Substitutions in a minibinder against a Caudoviricetes coil containing protein

Target, a coil containing protein from unclassified Caudoviricetes: MSNEMTVKQATSLIQEKKAQVARMTSIFRAAKDDLALVQAATNSMIESGEIDLDAMEAIHNKAEQLKEVFAQITLETSMD

Starting binder, 75 residues: SPVEELEEALIAALPALATGGLSKEEARAETRRMEKEMMMKTMLEANPGLDPDDVDAAMDEFMEEVEEEAEEEEQ

Folding the sequences together gives this model.
């Protein structure tokens, strides 16, 4: 029986997982518009078959915004 | 950086599309894969406590939702 988890340990792990899933869902909801714009710019270049510098700049800017969205959730949990 | 990796992948893929080395469907599939990798790396770098397997599953669901919205707008 040395490898069996306690009920309290299992419950705590489940609640931690639920909190992580909820945090991921909130992050994705905030990032949805940025991802859609990245995909639209990528699809535009695929349809034209040409590198478009304006589309590449848009992809860069929106991908950097995704980093800020992901980091913003982390900062909101800070006590500063 | 994940963003630069995505940009490099696009720069590599578009000439192959233009020369006929990739179909549009193949280019779209490859860029979707690279977009997922960029999103995965960015998420895990910002949130190192998350389980990569959980992020992977949630990312698949999220990207599916975005694709469904795009398909509905084509009508």
């Amino acid at each position: 029986m040395s490898n069996e988890m306690t009920v309290k340990q299992a419950t705590s792990l489940i609640q931690e997982k639920k909190a992580q899933v909820a945090r991921m869902t909130s992050i994705f909801r905030a990032a949805k518009d940025d991802l859609a714009l990245v995909q639209a710019a990528t699809n535009s270049m695929i349809e034209s078959g040409e590198i478009d510098l304006d589309a590449m700049e848009a992809i860069h800017n929106k991908a950097e915004q995704l980093k800020e969205v992901f980091a913003q959730i982390t900062l909101e949990t800070s006590m500063d | 950086s994940p963003v630069e990796e995505l940009e490099e992948a696009l720069i590599a893929a578009l000439p192959a599309l233009a020369t006929g080395g990739l179909s549009k469907e193949e280019a779209r599939a490859e860029t979707r894969r690279m977009e997922k990798e960029m999103m995965m790396k960015t998420m895990l770098e910002a949130n190192p406590g998350l389980d990569p397997d959980d992020v992977d599953a949630a990312m698949d669901e999220f990207m599916e939702e975005v694709e469904e919205e795009a398909e509905e707008e084509e009508q």

The binder's three helices lay against a mostly helical site. Helix 1 covered target M45, I51, M56 and H60, helix 2 ran from target E47 past L35 to F70, and helix 3 rested on target M24, F28 and K32. Salt bridges to target K17, K32 and E47 accompanied this largely hydrophobic packing. All structures and binding outcomes here were computed, and experiments might show otherwise. Residues belong to the binder unless marked as the target's.

1. For R32E with N47L, the computed result was far weaker binding than that of the starting design. In helix 2, R32 had packed against target Q39 and hydrogen-bonded to target N43, while loop residue N47 had hydrogen-bonded to target T74. The new design could not be placed reliably on the target, so its contacts were unknown. Reversing one charge and removing an amide may have broken both bonds, but the two effects were not separated.

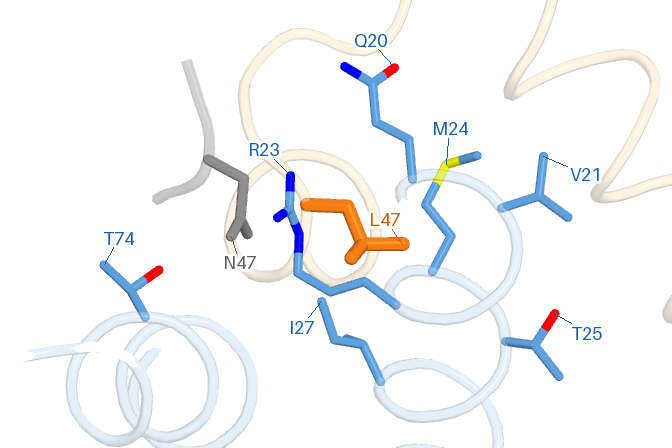
N47L, laid onto the earlier pose, with the old side chain gray, the new one orange and target residues including Q20, R23 and T74 blue. In every panel, a dashed line is a polar contact in that particular model; the description keeps to bonds found in a majority of the models.

2. Computationally, the binder carrying L14Q and L50I bound more favorably than the starting design. In helix 1, L14 had lain against target M45, I46 and I51. Glutamine instead met the target's G49–I51 loop and hydrogen-bonded to the backbone of target E50, which a leucine side chain cannot do. In the binder's loop, I50 only grazed target Q20 and M24, where leucine had packed. The new bond may have helped, although neither substitution was tested alone. Both were carried forward.

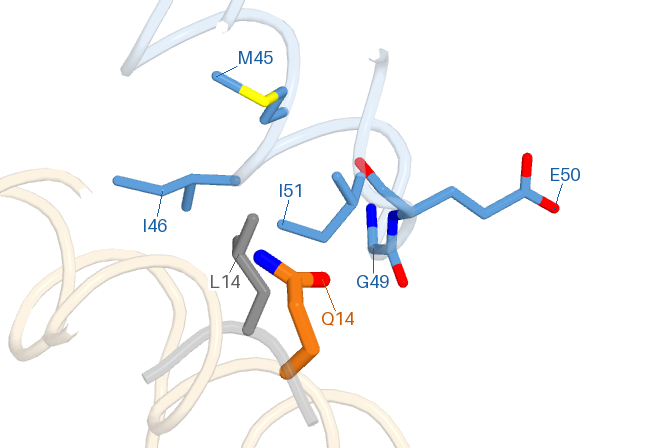
L14Q beside target M45, I46, G49, E50 and I51.

3. With E7N, the predicted interface was much worse than that of the best design so far. E7, in helix 1, had touched target M56 and hydrogen-bonded to target H60. The shorter, neutral asparagine only brushed target M56 and I59, and Q14 lost its bond to the target backbone. Glutamate's reach or charge probably mattered for engaging the histidine.

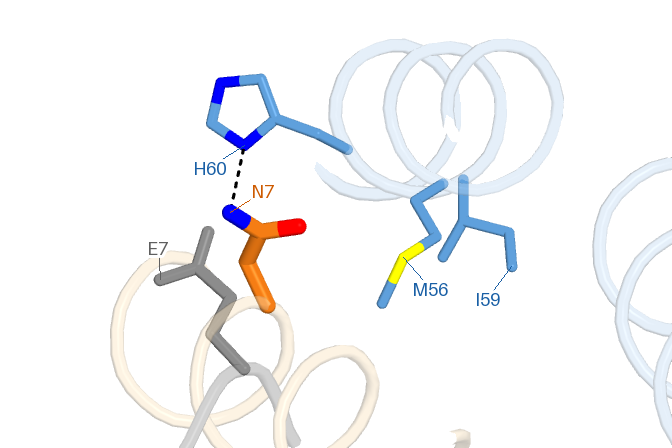
E7N near target M56, I59 and H60, with the old binder laid onto the new pose.

4. Given A18I, the binder was expected to bind more strongly than the best design so far. Alanine at this helix 1 position had made no lasting contact, whereas isoleucine reached target M45, G49, E50 and I51. The pose shifted: V3 gained target L66, K67 and F70 while leaving target H60, and E7 and L10 left target M56 and T42, respectively. The larger hydrophobic side chain appeared to anchor helix 1 in a better position. A18I was kept.

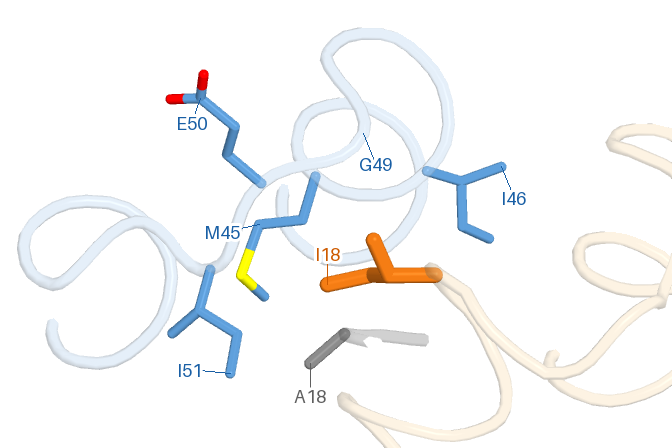
A18I beside target M45 and G49–I51, with the old binder laid onto the new pose.

5. For L6Y, binding was computed to be far weaker than in design 4. L6, in helix 1, had scarcely reached target L35, and tyrosine packed against target I59. Although Q14 and M43 also gained contacts, V3 lost target L66 and F70, and E4 lost target K67. The bulky ring may have levered the start of the helix away.

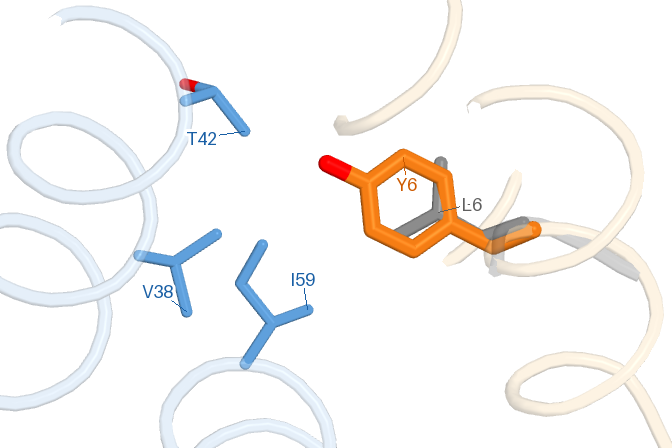
L6Y near target V38, T42 and I59, with the old binder laid onto the new pose.

6. In the calculations, the binder carrying I18L bound much less favorably than the best design so far. Of isoleucine's partners, target M45, G49, E50 and I51, leucine retained only the glycine. The binder moved, and V3 came off target L66, K67 and F70. Because these side chains are equal in size and similarly hydrophobic, the difference probably lay in shape, isoleucine branching closer to the backbone.

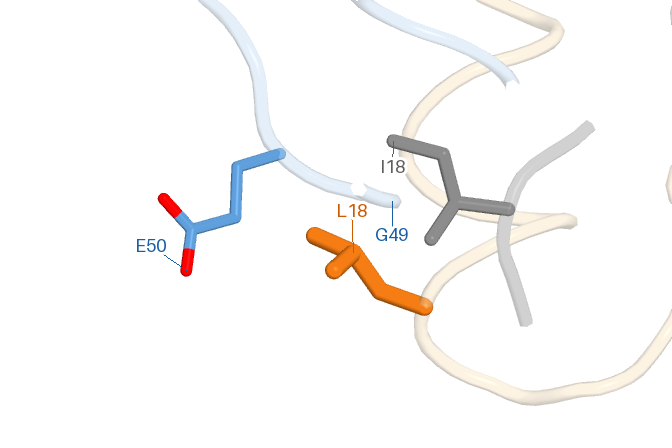
I18L near target G49 and E50, with the old binder laid onto the new pose.

7. With I18K and R28K, the modelled interface was worse than that of the best design so far. K18 only skimmed target G49 and E50, giving up the hydrophobic contacts with target M45 and I51. In helix 2, K28 preserved arginine's salt bridge to target E47 and added packing against target I46. The pose changed, again drawing V3 from target L66, K67 and F70. Loss of I18 was the likelier cause, given design 6, although R28K was never isolated.

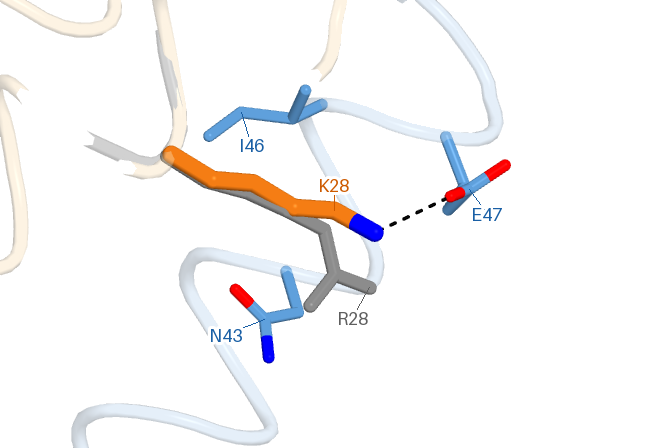
R28K beside target N43, I46 and E47.

8. Once A58V, V66W and E73I were introduced, the binder was expected to bind far less strongly than design 4. All three lay in helix 3. V58 kept alanine's contacts with target M24 and F28, W66 held target K32 and L35 but lost target A36, and I73 added target A36 and A40 to the existing contact with target L37. Elsewhere, V3 and I18 lost packing. Tryptophan may have been too bulky here, but no single substitution could be blamed.

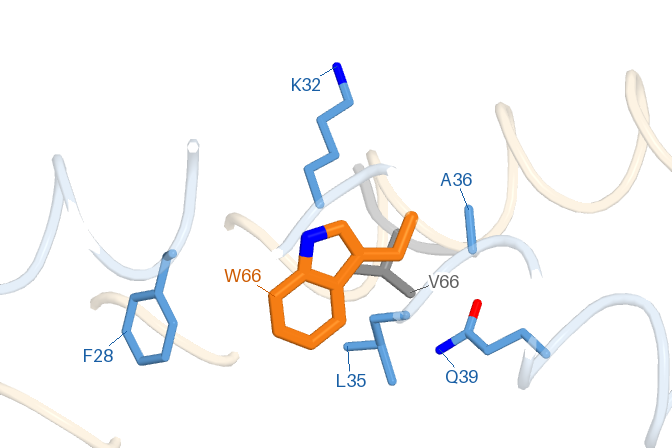
V66W among target F28, K32, L35, A36 and Q39.

9. For I11V, computed binding was essentially unaltered from the best design so far. Both side chains rested against target M56 from helix 1, suggesting that isoleucine's extra carbon contributed little there. I11 was retained.

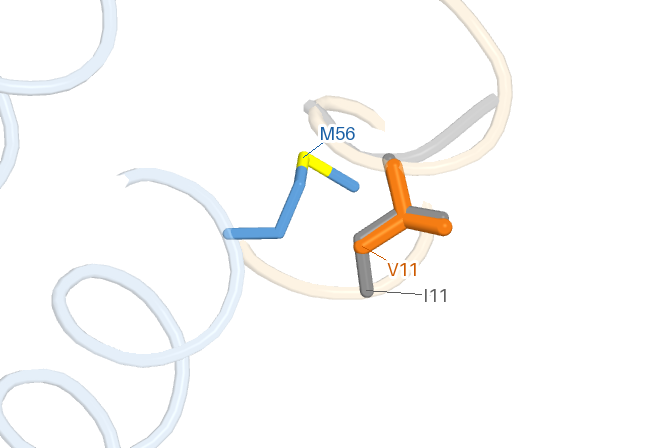
I11V beside target M56.

10. Computationally, the binder carrying L17F bound far less favorably than the best design so far. L17, in helix 1, had made glancing contact with target T42 and I46, and phenylalanine grazed only the latter. The pose shifted, restoring E7 and L10 packing but separating V3 from target L66, K67 and F70. The sparse local contacts did not explain so large a loss, which may have come from that movement.

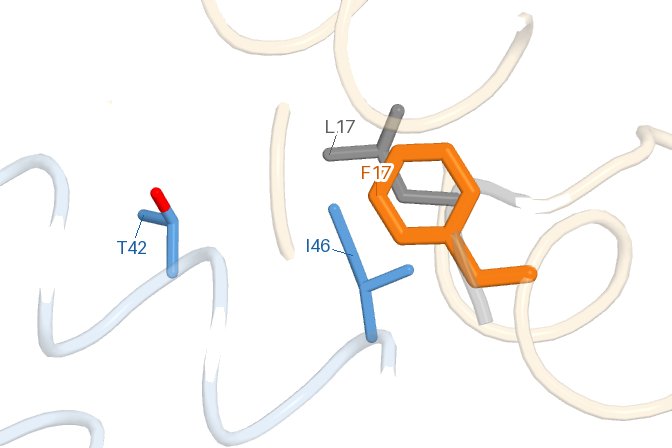
L17F near target T42 and I46.

11. With A58M and F62V, the predicted interface was much poorer than that of design 4. In helix 3, M58 met target M24 and F28, as alanine had. F62 had spanned target F28, K32 and L35, but valine no longer reached the leucine. V3, E4 and I18 also lost contacts. Removing the aromatic ring plausibly left this hydrophobic patch underfilled, although crowding by methionine could not be excluded.

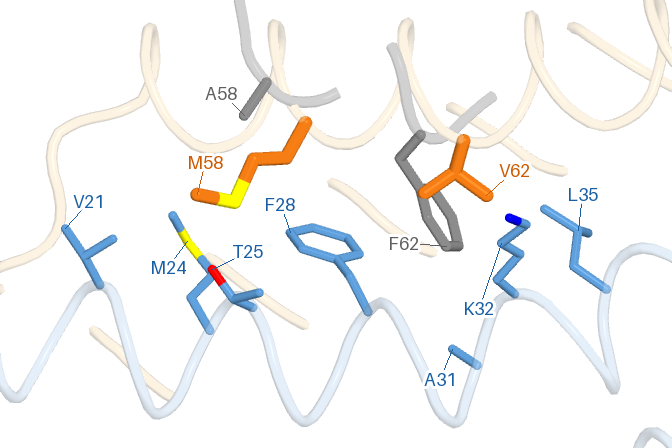
F62V and A58M near target M24, F28, K32 and L35.

12. Given T31H and E73I, the binder was predicted to bind less strongly than the best design so far. In helix 2, histidine kept threonine's contact with target T42 and added target Q39. I73 again extended from target L37 to A36 and A40. New hydrogen bonds formed elsewhere, yet V3 left target A63 and L66, and E4 left target K67. These helix 1 losses may have outweighed the gains, with either substitution potentially responsible.

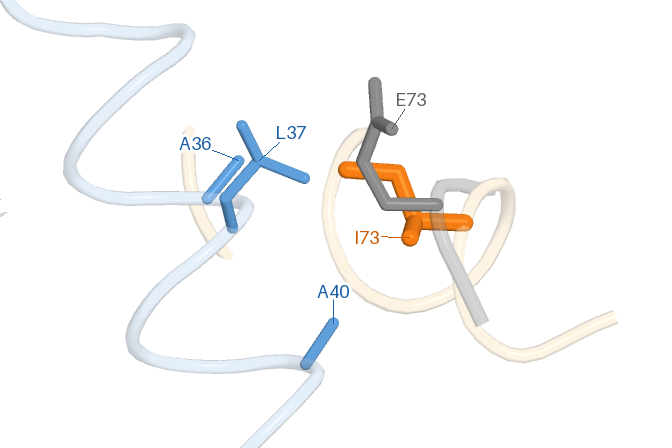
E73I beside target A36, L37 and A40.

13. For Q14L, A46L and E74M, binding was computed to be tighter than in design 4. The restored L14 kept glutamine's contacts with target M45 and M56 and added target I51. At the end of helix 2, A46 had only brushed target R23 and I27, whereas leucine settled among target I27, F70, I73 and T74. In helix 3, M74 stayed against target A40 and N43 but gave up glutamate's hydrogen bond to the latter. Fuller hydrophobic packing was a plausible explanation, although the individual contributions were unresolved. All three were carried forward.

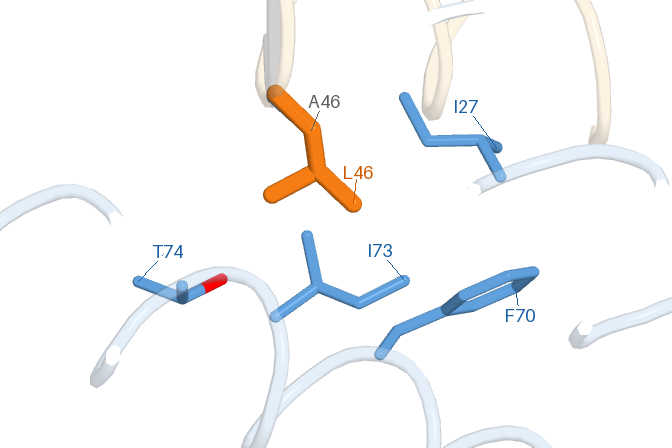
A46L among target I27, F70, I73 and T74.

14. As modelled, the binder carrying I18A, I50L and F62V bound much less favorably than design 13. A18 gave up isoleucine's packing and hardly reached target G49. L50 kept target M24 but lost target Q20, and V62 exchanged target L35 for R29. The binder shifted, and V3 and E4 lost contacts. Undoing A18I probably contributed, in line with design 4, and the other substitutions may have added to the cost.

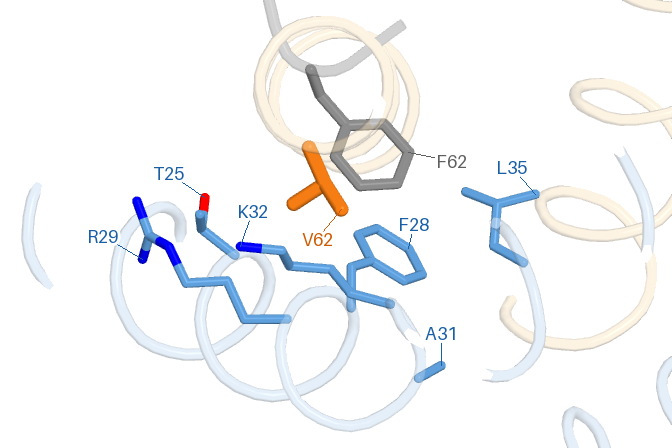
F62V near target F28, R29, K32 and L35.

15. With P48W, the predicted interface was about equal to that of the best design so far. The loop proline had no consistent target contact, and tryptophan merely grazed target Q20, while L46 lost target I73. This position seemed too peripheral for even a large ring to add useful packing. P48 was retained.

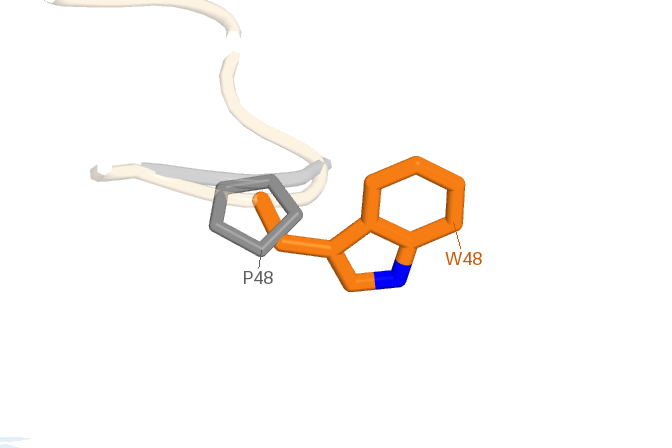
P48W, with no target residue close enough to be drawn.

16. After L46V, I50V and E67L, the binder was expected to bind far less strongly than the best design so far. V46 kept target F70 and T74 and gained target A71, but lost target I27 and I73. V50 retained target M24 without target Q20. In helix 3, E67 had lightly touched target Q39, and leucine found no stable partner. The pose moved, taking V3 off target L66, K67 and F70. The smaller valines may have underfilled their sites, though the three effects were not separated.

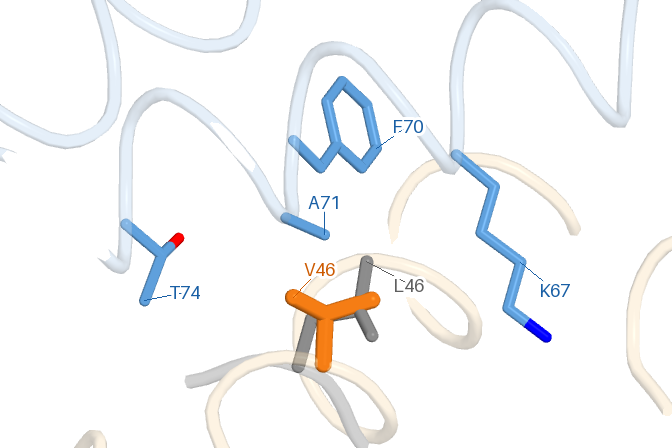
L46V near target K67, F70, A71 and T74, with the old binder laid onto the new pose.

The best design overall was design 13: SPVEELEEALIAALPALITGGLSKEEARAETRRMEKEMMMKTMLELNPGIDPDDVDAAMDEFMEEVEEEAEEEMQ

It differed from the start by A18I, A46L, L50I and E74M, position 14 having returned to leucine. Its predicted binding was far better than that of the starting design, and its interface was modelled with confidence.

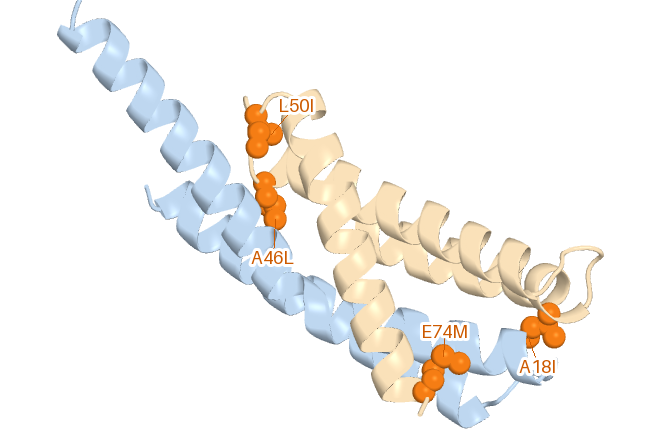
The final complex, with the target pale blue, the binder pale orange and side chains that differ from the start as orange spheres.

Against this target, the predictions favored closely fitted hydrophobic side chains. The clearest case was isoleucine at 18, against target M45 and the G49–I51 loop. It came with packing of V3 against target L66, K67 and F70, part or all of which was lost in every later design that fared worse. The favored design also placed L14 on target M45, I51 and M56, L46 between target I27 and I73, and I50 on target Q20 and M24, although these were only tested in combinations. M39, M43 and aromatic F62 surrounded target F28. Among polar contacts, the predictions supported glutamate at 7 for target H60, and the best design had salt bridges from E4, R28 and D54 to target K67, E47 and K17.

The predictions tolerated valine at 11 and tryptophan at 48. They disfavored the aromatic residues tried at 6 and 17, asparagine at 7, and even leucine at 18. Combinations containing F62V, L46V, V66W or E73I also fared poorly, as did R32E with N47L. Added local contact did not improve predicted binding when helix 1 lost its hold on the target.